# Shaping a nanobody against a DNA methyltransferase

The target is methylated-DNA--protein-cysteine methyltransferase from Eubacteriales.

Target sequence: MSNITFDMPIDRTVTVITDGRNITNIVFDMNIPDCPDPICEKAKEQFLAYFDGRLKKFSLPYDISGIGTPFFRSILTAVQKIPYGERVTYMQAAEMAGSKAVRACGSALKRNPLPILIPCHRIVPASGGIGCYMGTQGIDIKKFLLETEEKYK

Starting nanobody, numbered sequentially along the chain: QVQLVESGGGLVQAGGSLRLSCAASGFTVGDGPNAWYRQAPGKQRELVAAILLGDITLYADFVKGRFTISRGNAKNTVYLQMNSLSVEDTAVYYCATVRNFLDLDIVHYWGQGTQVTVSS

Here is the predicted structure of the unmutated complex.
Amino acid sequence: MSNITFDMPIDRTVTVITDGRNITNIVFDMNIPDCPDPICEKAKEQFLAYFDGRLKKFSLPYDISGIGTPFFRSILTAVQKIPYGERVTYMQAAEMAGSKAVRACGSALKRNPLPILIPCHRIVPASGGIGCYMGTQGIDIKKFLLETEEKYK
Amino acid sequence: QVQLVESGGGLVQAGGSLRLSCAASGFTVGDGPNAWYRQAPGKQRELVAAILLGDITLYADFVKGRFTISRGNAKNTVYLQMNSLSVEDTAVYYCATVRNFLDLDIVHYWGQGTQVTVSS
């Protein structure tokens, strides 16, 4: 297994983990010491460009065909189709996966091993529930990703 | 309320073994990354081992095959089996986890720590 850690523009870190062929995991704030491969280096370059608004579509290797249930994979496949700078509701995401099981869709997305690459951050509550927050120094990762995409779309 | 409670530390002679446990409440250990960190006096906290989604494990170089991280999903507990301990392994060991960011902000939760002391 190989891995690389780098900073987000917010006070967070991201680590990309590979098996030498595919990116297997993306994690935040874990401070994993670097042991990079060529895929790690390419991922760092693309993620930094994405955070800076210079990249809107990743060209990084990953494979979800062997993970979870067929339902889990159908949800992740539907999420991959949500374009940069667009948002859908949880109900819309479930419908894109051919399902009416909105709550089960939300539960599956909690276990997304590849956040950002599989853009679960583009799924929002129907209420418009990613509101601005006032007086905080912390910007959560989801809000940062959505604001970056809105700015550069 | 998320809580992590470490146990299993203590005094051990060099070459000995310990098994650390991290009992979790308020979340499921299998739903996100879990890690063990350590901090020796006067030093920065450093990663020892991590277990990720899909049971992928990572170890710091100084572990050199001596430690094993695992999860007991039935007991909602993360373990660190530590073998062939040396004096350099003396530290407070902390369990940590990160929740999925889809519903809430990503939050890094820490336990209170358990002391490991290796005597020569």

Every structure and effect described here comes from computational prediction, not measurement.

## CDR3 and CDR1

The predicted effect of p.Val98Pro on binding, judged against the starting parent, is a large reduction. Val98 in CDR3 only grazes target Phe28 and Met30, yet the variant has no reliable pose. Proline restricts the backbone and may distort the base of the loop.

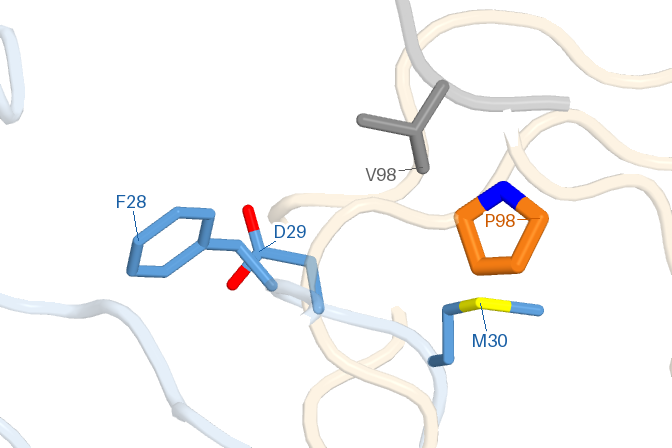
The p.Val98Pro swap overlaid on the parent's pose, with the old side chain gray, the new one orange, and target Phe28, Asp29 and Met30 blue. The close-ups each come from a single predicted structure, whose polar contacts are dashed; the discussion ignores those that don't recur across predictions.

As far as modelled binding goes, p.Asp31Phe with p.Ile106Lys is highly detrimental. In the parent, CDR1's Asp31 brushes target Lys110 and Arg111, while CDR3's Ile106 rests on target Phe28 and Ile141 and hydrogen-bonds through its backbone to target Arg12. The variant cannot be placed confidently. Lysine seems ill suited to that hydrophobic patch, but either swap could be responsible.

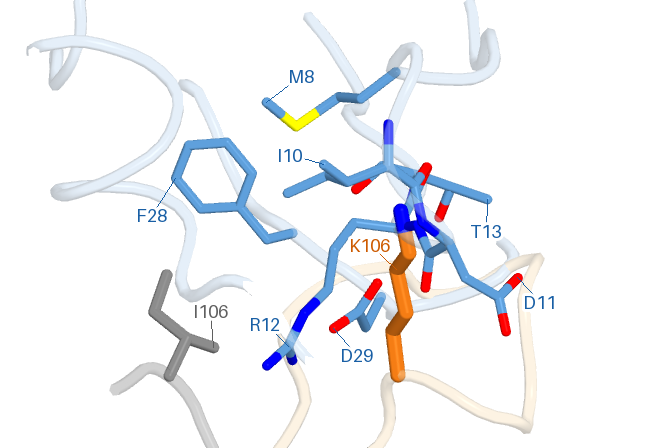
The p.Ile106Lys swap overlaid on the parent's pose, near target Arg12, Phe28 and Asp29.

If p.Asp31Gln goes ahead alone, the parent is expected to remain the far better binder. Light contact with target Lys110 and Arg111 gives way to an uncertain pose. Both are positively charged, so the aspartate's negative charge may matter even without close packing.

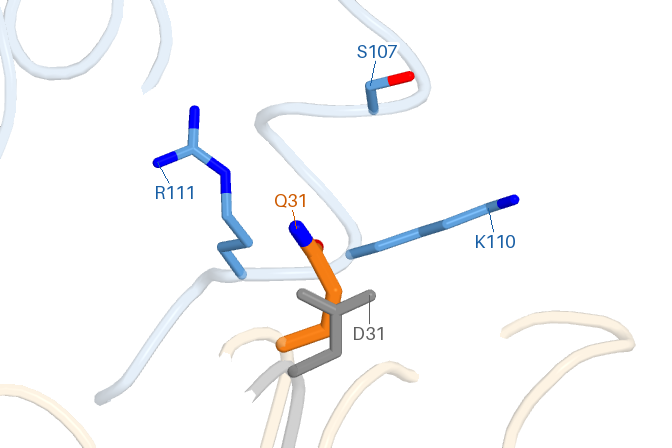
The p.Asp31Gln swap with target Ser107, Lys110 and Arg111.

Prediction flags p.His108Asp as probably much looser than the parent. His108 in CDR3 lies against target Asp29 and hydrogen-bonds to its backbone. An aspartate here would bring two negative charges together, which may explain why no convincing complex emerges.

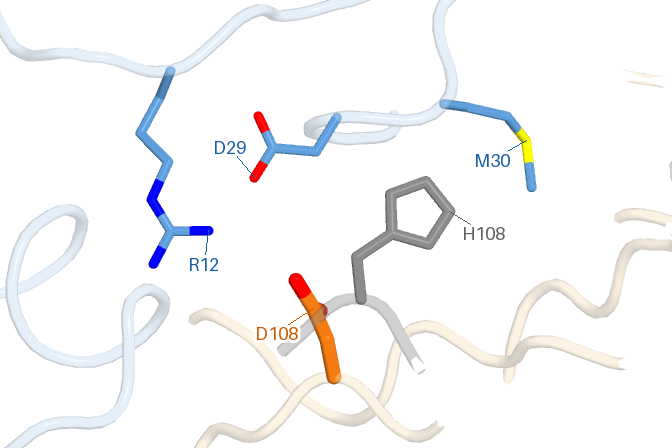
The p.His108Asp swap with target Arg12, Asp29 and Met30.

Against this target, the variant pairing p.Phe101Leu with p.Ile106Val is a far worse predicted binder than the parent. Its pose is unresolved. Binder Phe101 has no consistent target contact but might support CDR3's shape, while a shorter side chain at 106 might fit less snugly against target Phe28 and Ile141. The two effects cannot be separated.

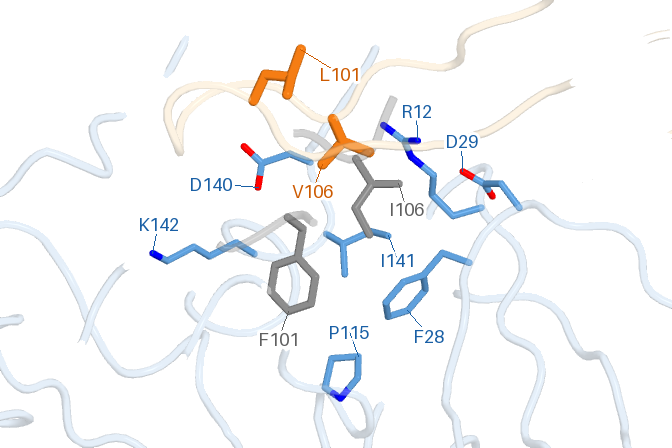
The p.Phe101Leu and p.Ile106Val swaps overlaid on the parent's pose, near target Arg12, Phe28 and Ile141.

Computed against the parent, p.Leu102Asp is positive for binding. This CDR3 position gives up packing against target Tyr90 and Leu109 and now just skims target Lys110 and Met134. Elsewhere, binder Ile106 gains a backbone-to-backbone hydrogen bond with target Gly138, binder Val98 settles against target Met30, and binder Asp105 no longer sits near the like charge of target Asp140. The benefit may therefore come from a better-seated loop. This variant becomes the parent.

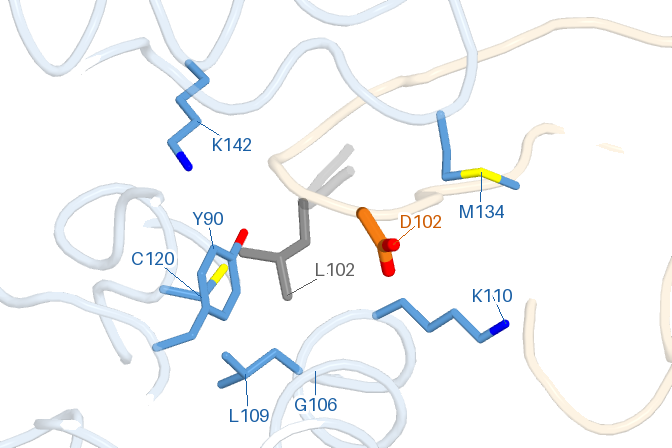
The p.Leu102Asp swap with target Tyr90, Leu109, Lys110 and Met134.

## CDR1, CDR2 and the strand around target Asn25

The predicted effect of p.Pro33His with p.Gly54Asp, judged against the parent, is an improvement. In CDR1, His33 keeps proline's contact with target Met30 and also reaches target Val27. In CDR2, Asp54 hydrogen-bonds to target Asn25, whereas glycine makes no lasting contact. Some contacts go, including the backbone hydrogen bond from binder Leu53 to that same asparagine. Neither swap can take sole credit, and both are carried forward.

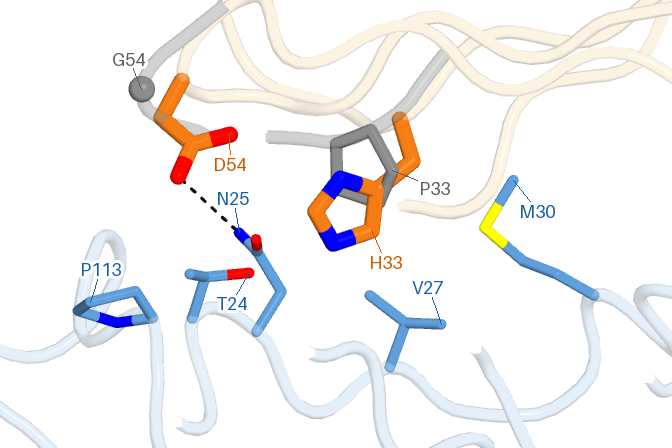
The p.Pro33His and p.Gly54Asp swaps with target Asn25, Val27 and Met30.

For modelled binding, p.Asp54Ser is strongly detrimental. The parent's hydrogen bond to target Asn25 gives way to a complex with no dependable arrangement. Serine can form hydrogen bonds too, but being shorter and uncharged, it may be a poor stand-in.

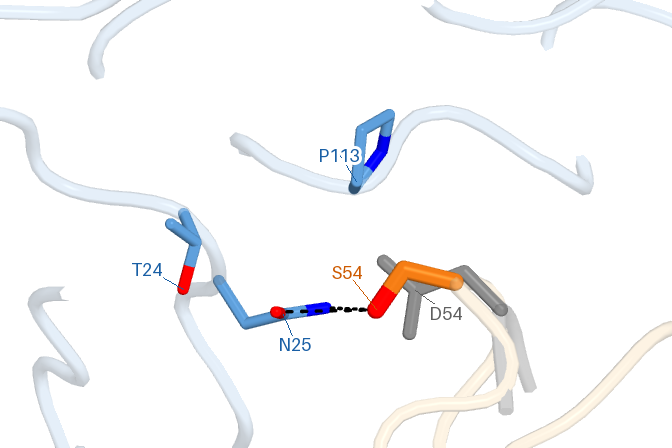
The p.Asp54Ser swap with target Thr24, Asn25 and Pro113.

If p.Asp54Ile goes ahead, the parent is predicted to stay the better binder. Isoleucine trades the bond to target Asn25 for packing against target Ile67, and neighboring CDR2 residues gain contacts too. That packing may partly offset the lost bond, which would explain why isoleucine costs less than serine.

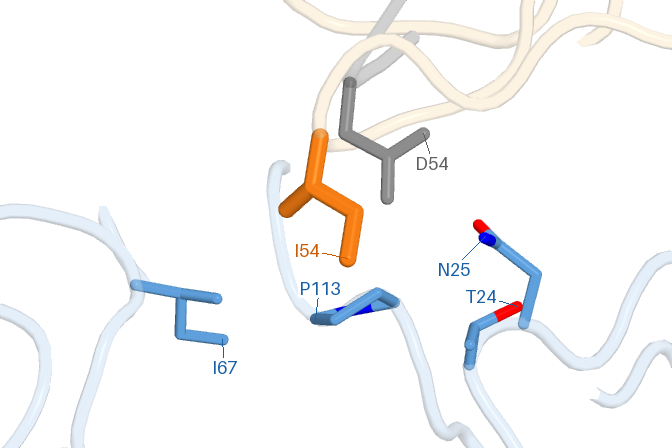
The p.Asp54Ile swap with target Asn25, Ile67 and Pro113.

Prediction flags p.Gly30Tyr as probably indistinguishable from the parent. Either residue at this CDR1 position makes only glancing contact with target Arg111, so the added ring appears to find no partner. The parent keeps glycine.

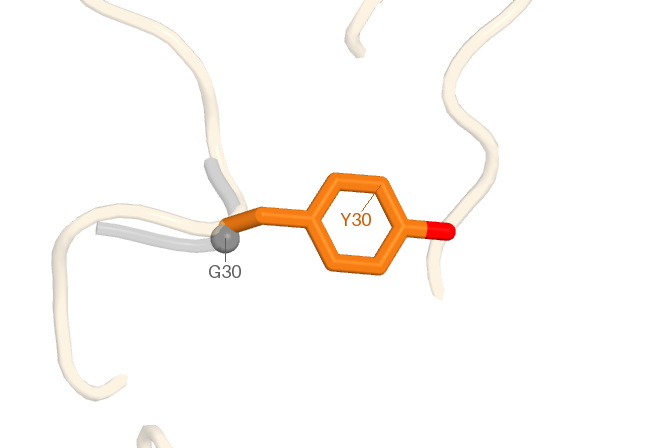
The p.Gly30Tyr swap, with no target residue near enough to draw.

## CDR3 and the surface around target Cys120

Against this target, the p.Asp103Asn variant is a better predicted binder than the parent. Binder Asp103 forms a salt bridge with target Lys142 and hydrogen-bonds to target Tyr90 and the backbone of target Cys132. Asparagine instead nestles against target Cys120 and bonds to the backbones of target Cys120 and Ile123. Its amide can donate hydrogen bonds as well as accept them, which plausibly suits this site. Binder Leu104 also gains contact with target His121, and binder Asp105 with target Ile139. The swap joins the parent.

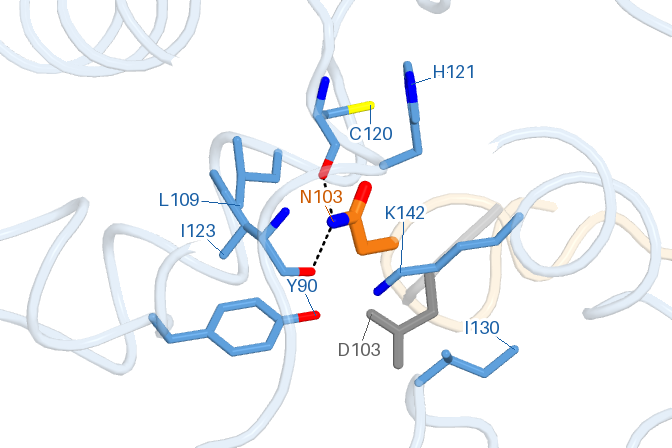
The p.Asp103Asn swap with target Tyr90, Cys120, Ile123 and Lys142.

Computed against the parent, p.Leu52Trp with p.Ile106Gln is strongly negative for binding. CDR2's Leu52 lies across target Asn25, Val27 and Met30, and binder Ile106 against target Phe28 and Ile141, but the variant finds no credible pose. Tryptophan may crowd the first patch, glutamine may be too polar for the second, or both.

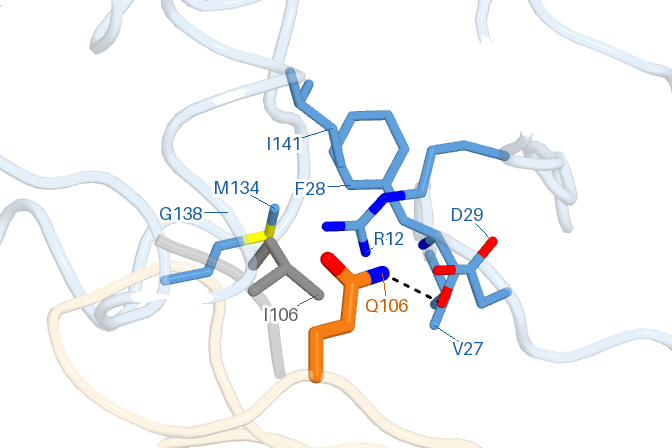
The p.Ile106Gln swap with target Arg12, Phe28, Gly138 and Ile141.

The predicted effect of p.Val107Ile on binding, relative to the parent, is neutral. Valine at this CDR3 position hardly reaches target Gly138, whereas isoleucine leans on target Met134 and Gln137. Binder Leu104 loses contact with target Pro115, however, so gains and losses may cancel. Valine stays.

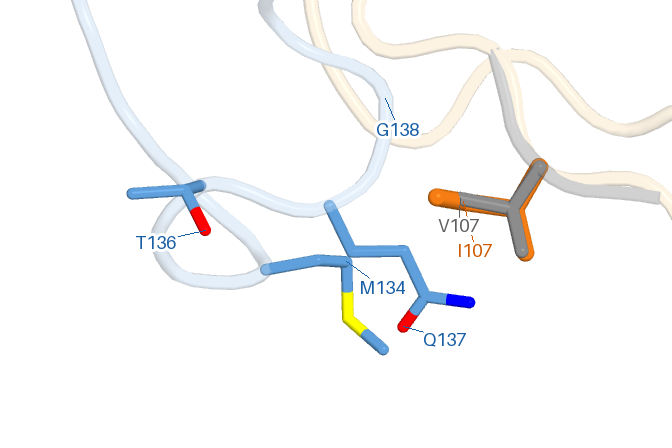
The p.Val107Ile swap with target Met134, Gln137 and Gly138.

As far as computed binding goes, p.Leu104Asp is severely detrimental. Binder Leu104 sits among target Phe28, Pro115, Cys120, His121 and Lys142, while aspartate merely brushes target Gly131. The pose shifts, and binder Asn103 and Asp105 lose hydrogen bonds to the target backbone. New contacts with target Lys110 and Arg111 do not compensate. Burying a charge in leucine's place is probably too costly.

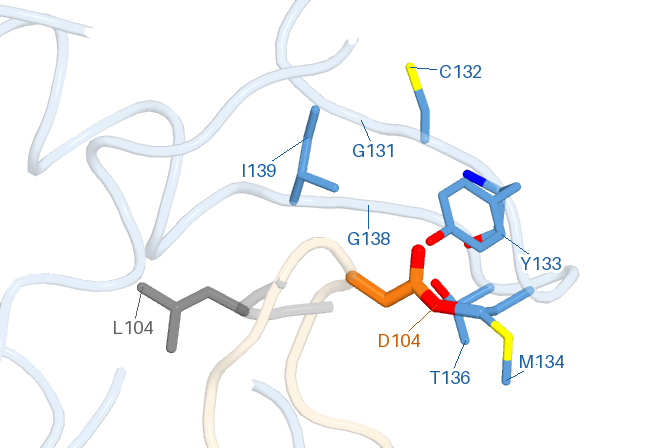
The p.Leu104Asp swap, with the parent overlaid on the variant's pose, near target Gly131, Cys132 and Met134.

## CDR2 beside target Met30

If p.Ala50Ser and p.Leu52Tyr go ahead together, the parent is expected to be much the better binder. Binder Ala50 lightly touches target Met30, beside binder Leu52 on target Asn25, Val27 and Met30. The variant yields no trustworthy pose. Added bulk and polarity may disrupt this largely hydrophobic contact, though neither swap is tested alone.

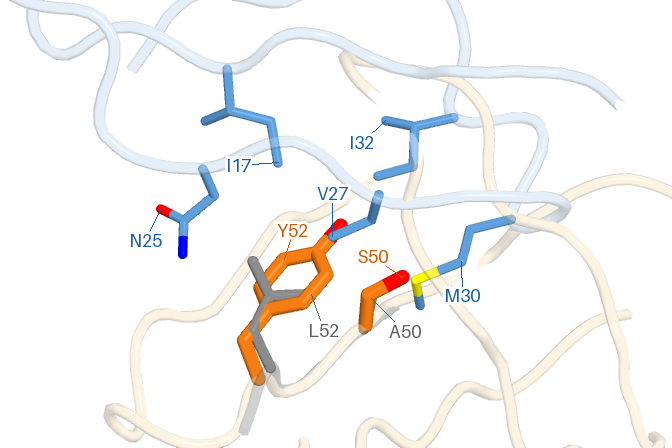
The p.Ala50Ser and p.Leu52Tyr swaps overlaid on the parent's pose, near target Asn25, Val27 and Met30.

## The whole interface

The best design carries p.Pro33His, p.Gly54Asp, p.Leu102Asp and p.Asp103Asn. It is predicted to bind far better than the starting nanobody, with a confidently modelled interface.

Final sequence: QVQLVESGGGLVQAGGSLRLSCAASGFTVGDGHNAWYRQAPGKQRELVAAILLDDITLYADFVKGRFTISRGNAKNTVYLQMNSLSVEDTAVYYCATVRNFDNLDIVHYWGQGTQVTVSS

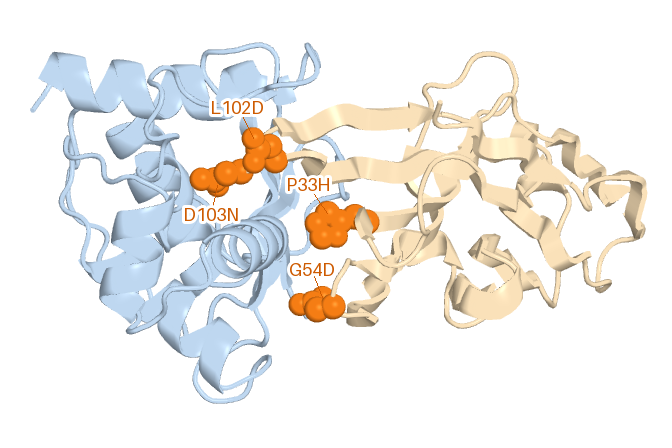
The final complex, with the target pale blue, the binder pale orange and the changed side chains as orange spheres.

The predictions favor a CDR3 that combines hydrophobic anchors with hydrogen bonds to the target backbone. Binder Leu104 and Ile106 both lie against target Phe28, the neutral amide of binder Asn103 engages target Cys120 and Ile123, and binder Asp105 bonds to target Thr136, Gly138 and Ile139. At binder position 102, aspartate is preferred to leucine.

Along the target's Asn25 to Met30 stretch, they favor binder His33 together with Asp54, alongside the medium-sized, nonpolar Leu52. Framework Tyr37 adds a hydrogen bond to the backbone of target Met30. Binder position 31 appears to need its negative charge, which forms a salt bridge with target Arg111 in the final model.

In the binder, the predictions argue against proline at 98, aspartate at 104 or 108, and serine or isoleucine at 54. Aromatic residues at 52 and replacements for Ile106 also look risky, although that evidence comes only from paired swaps.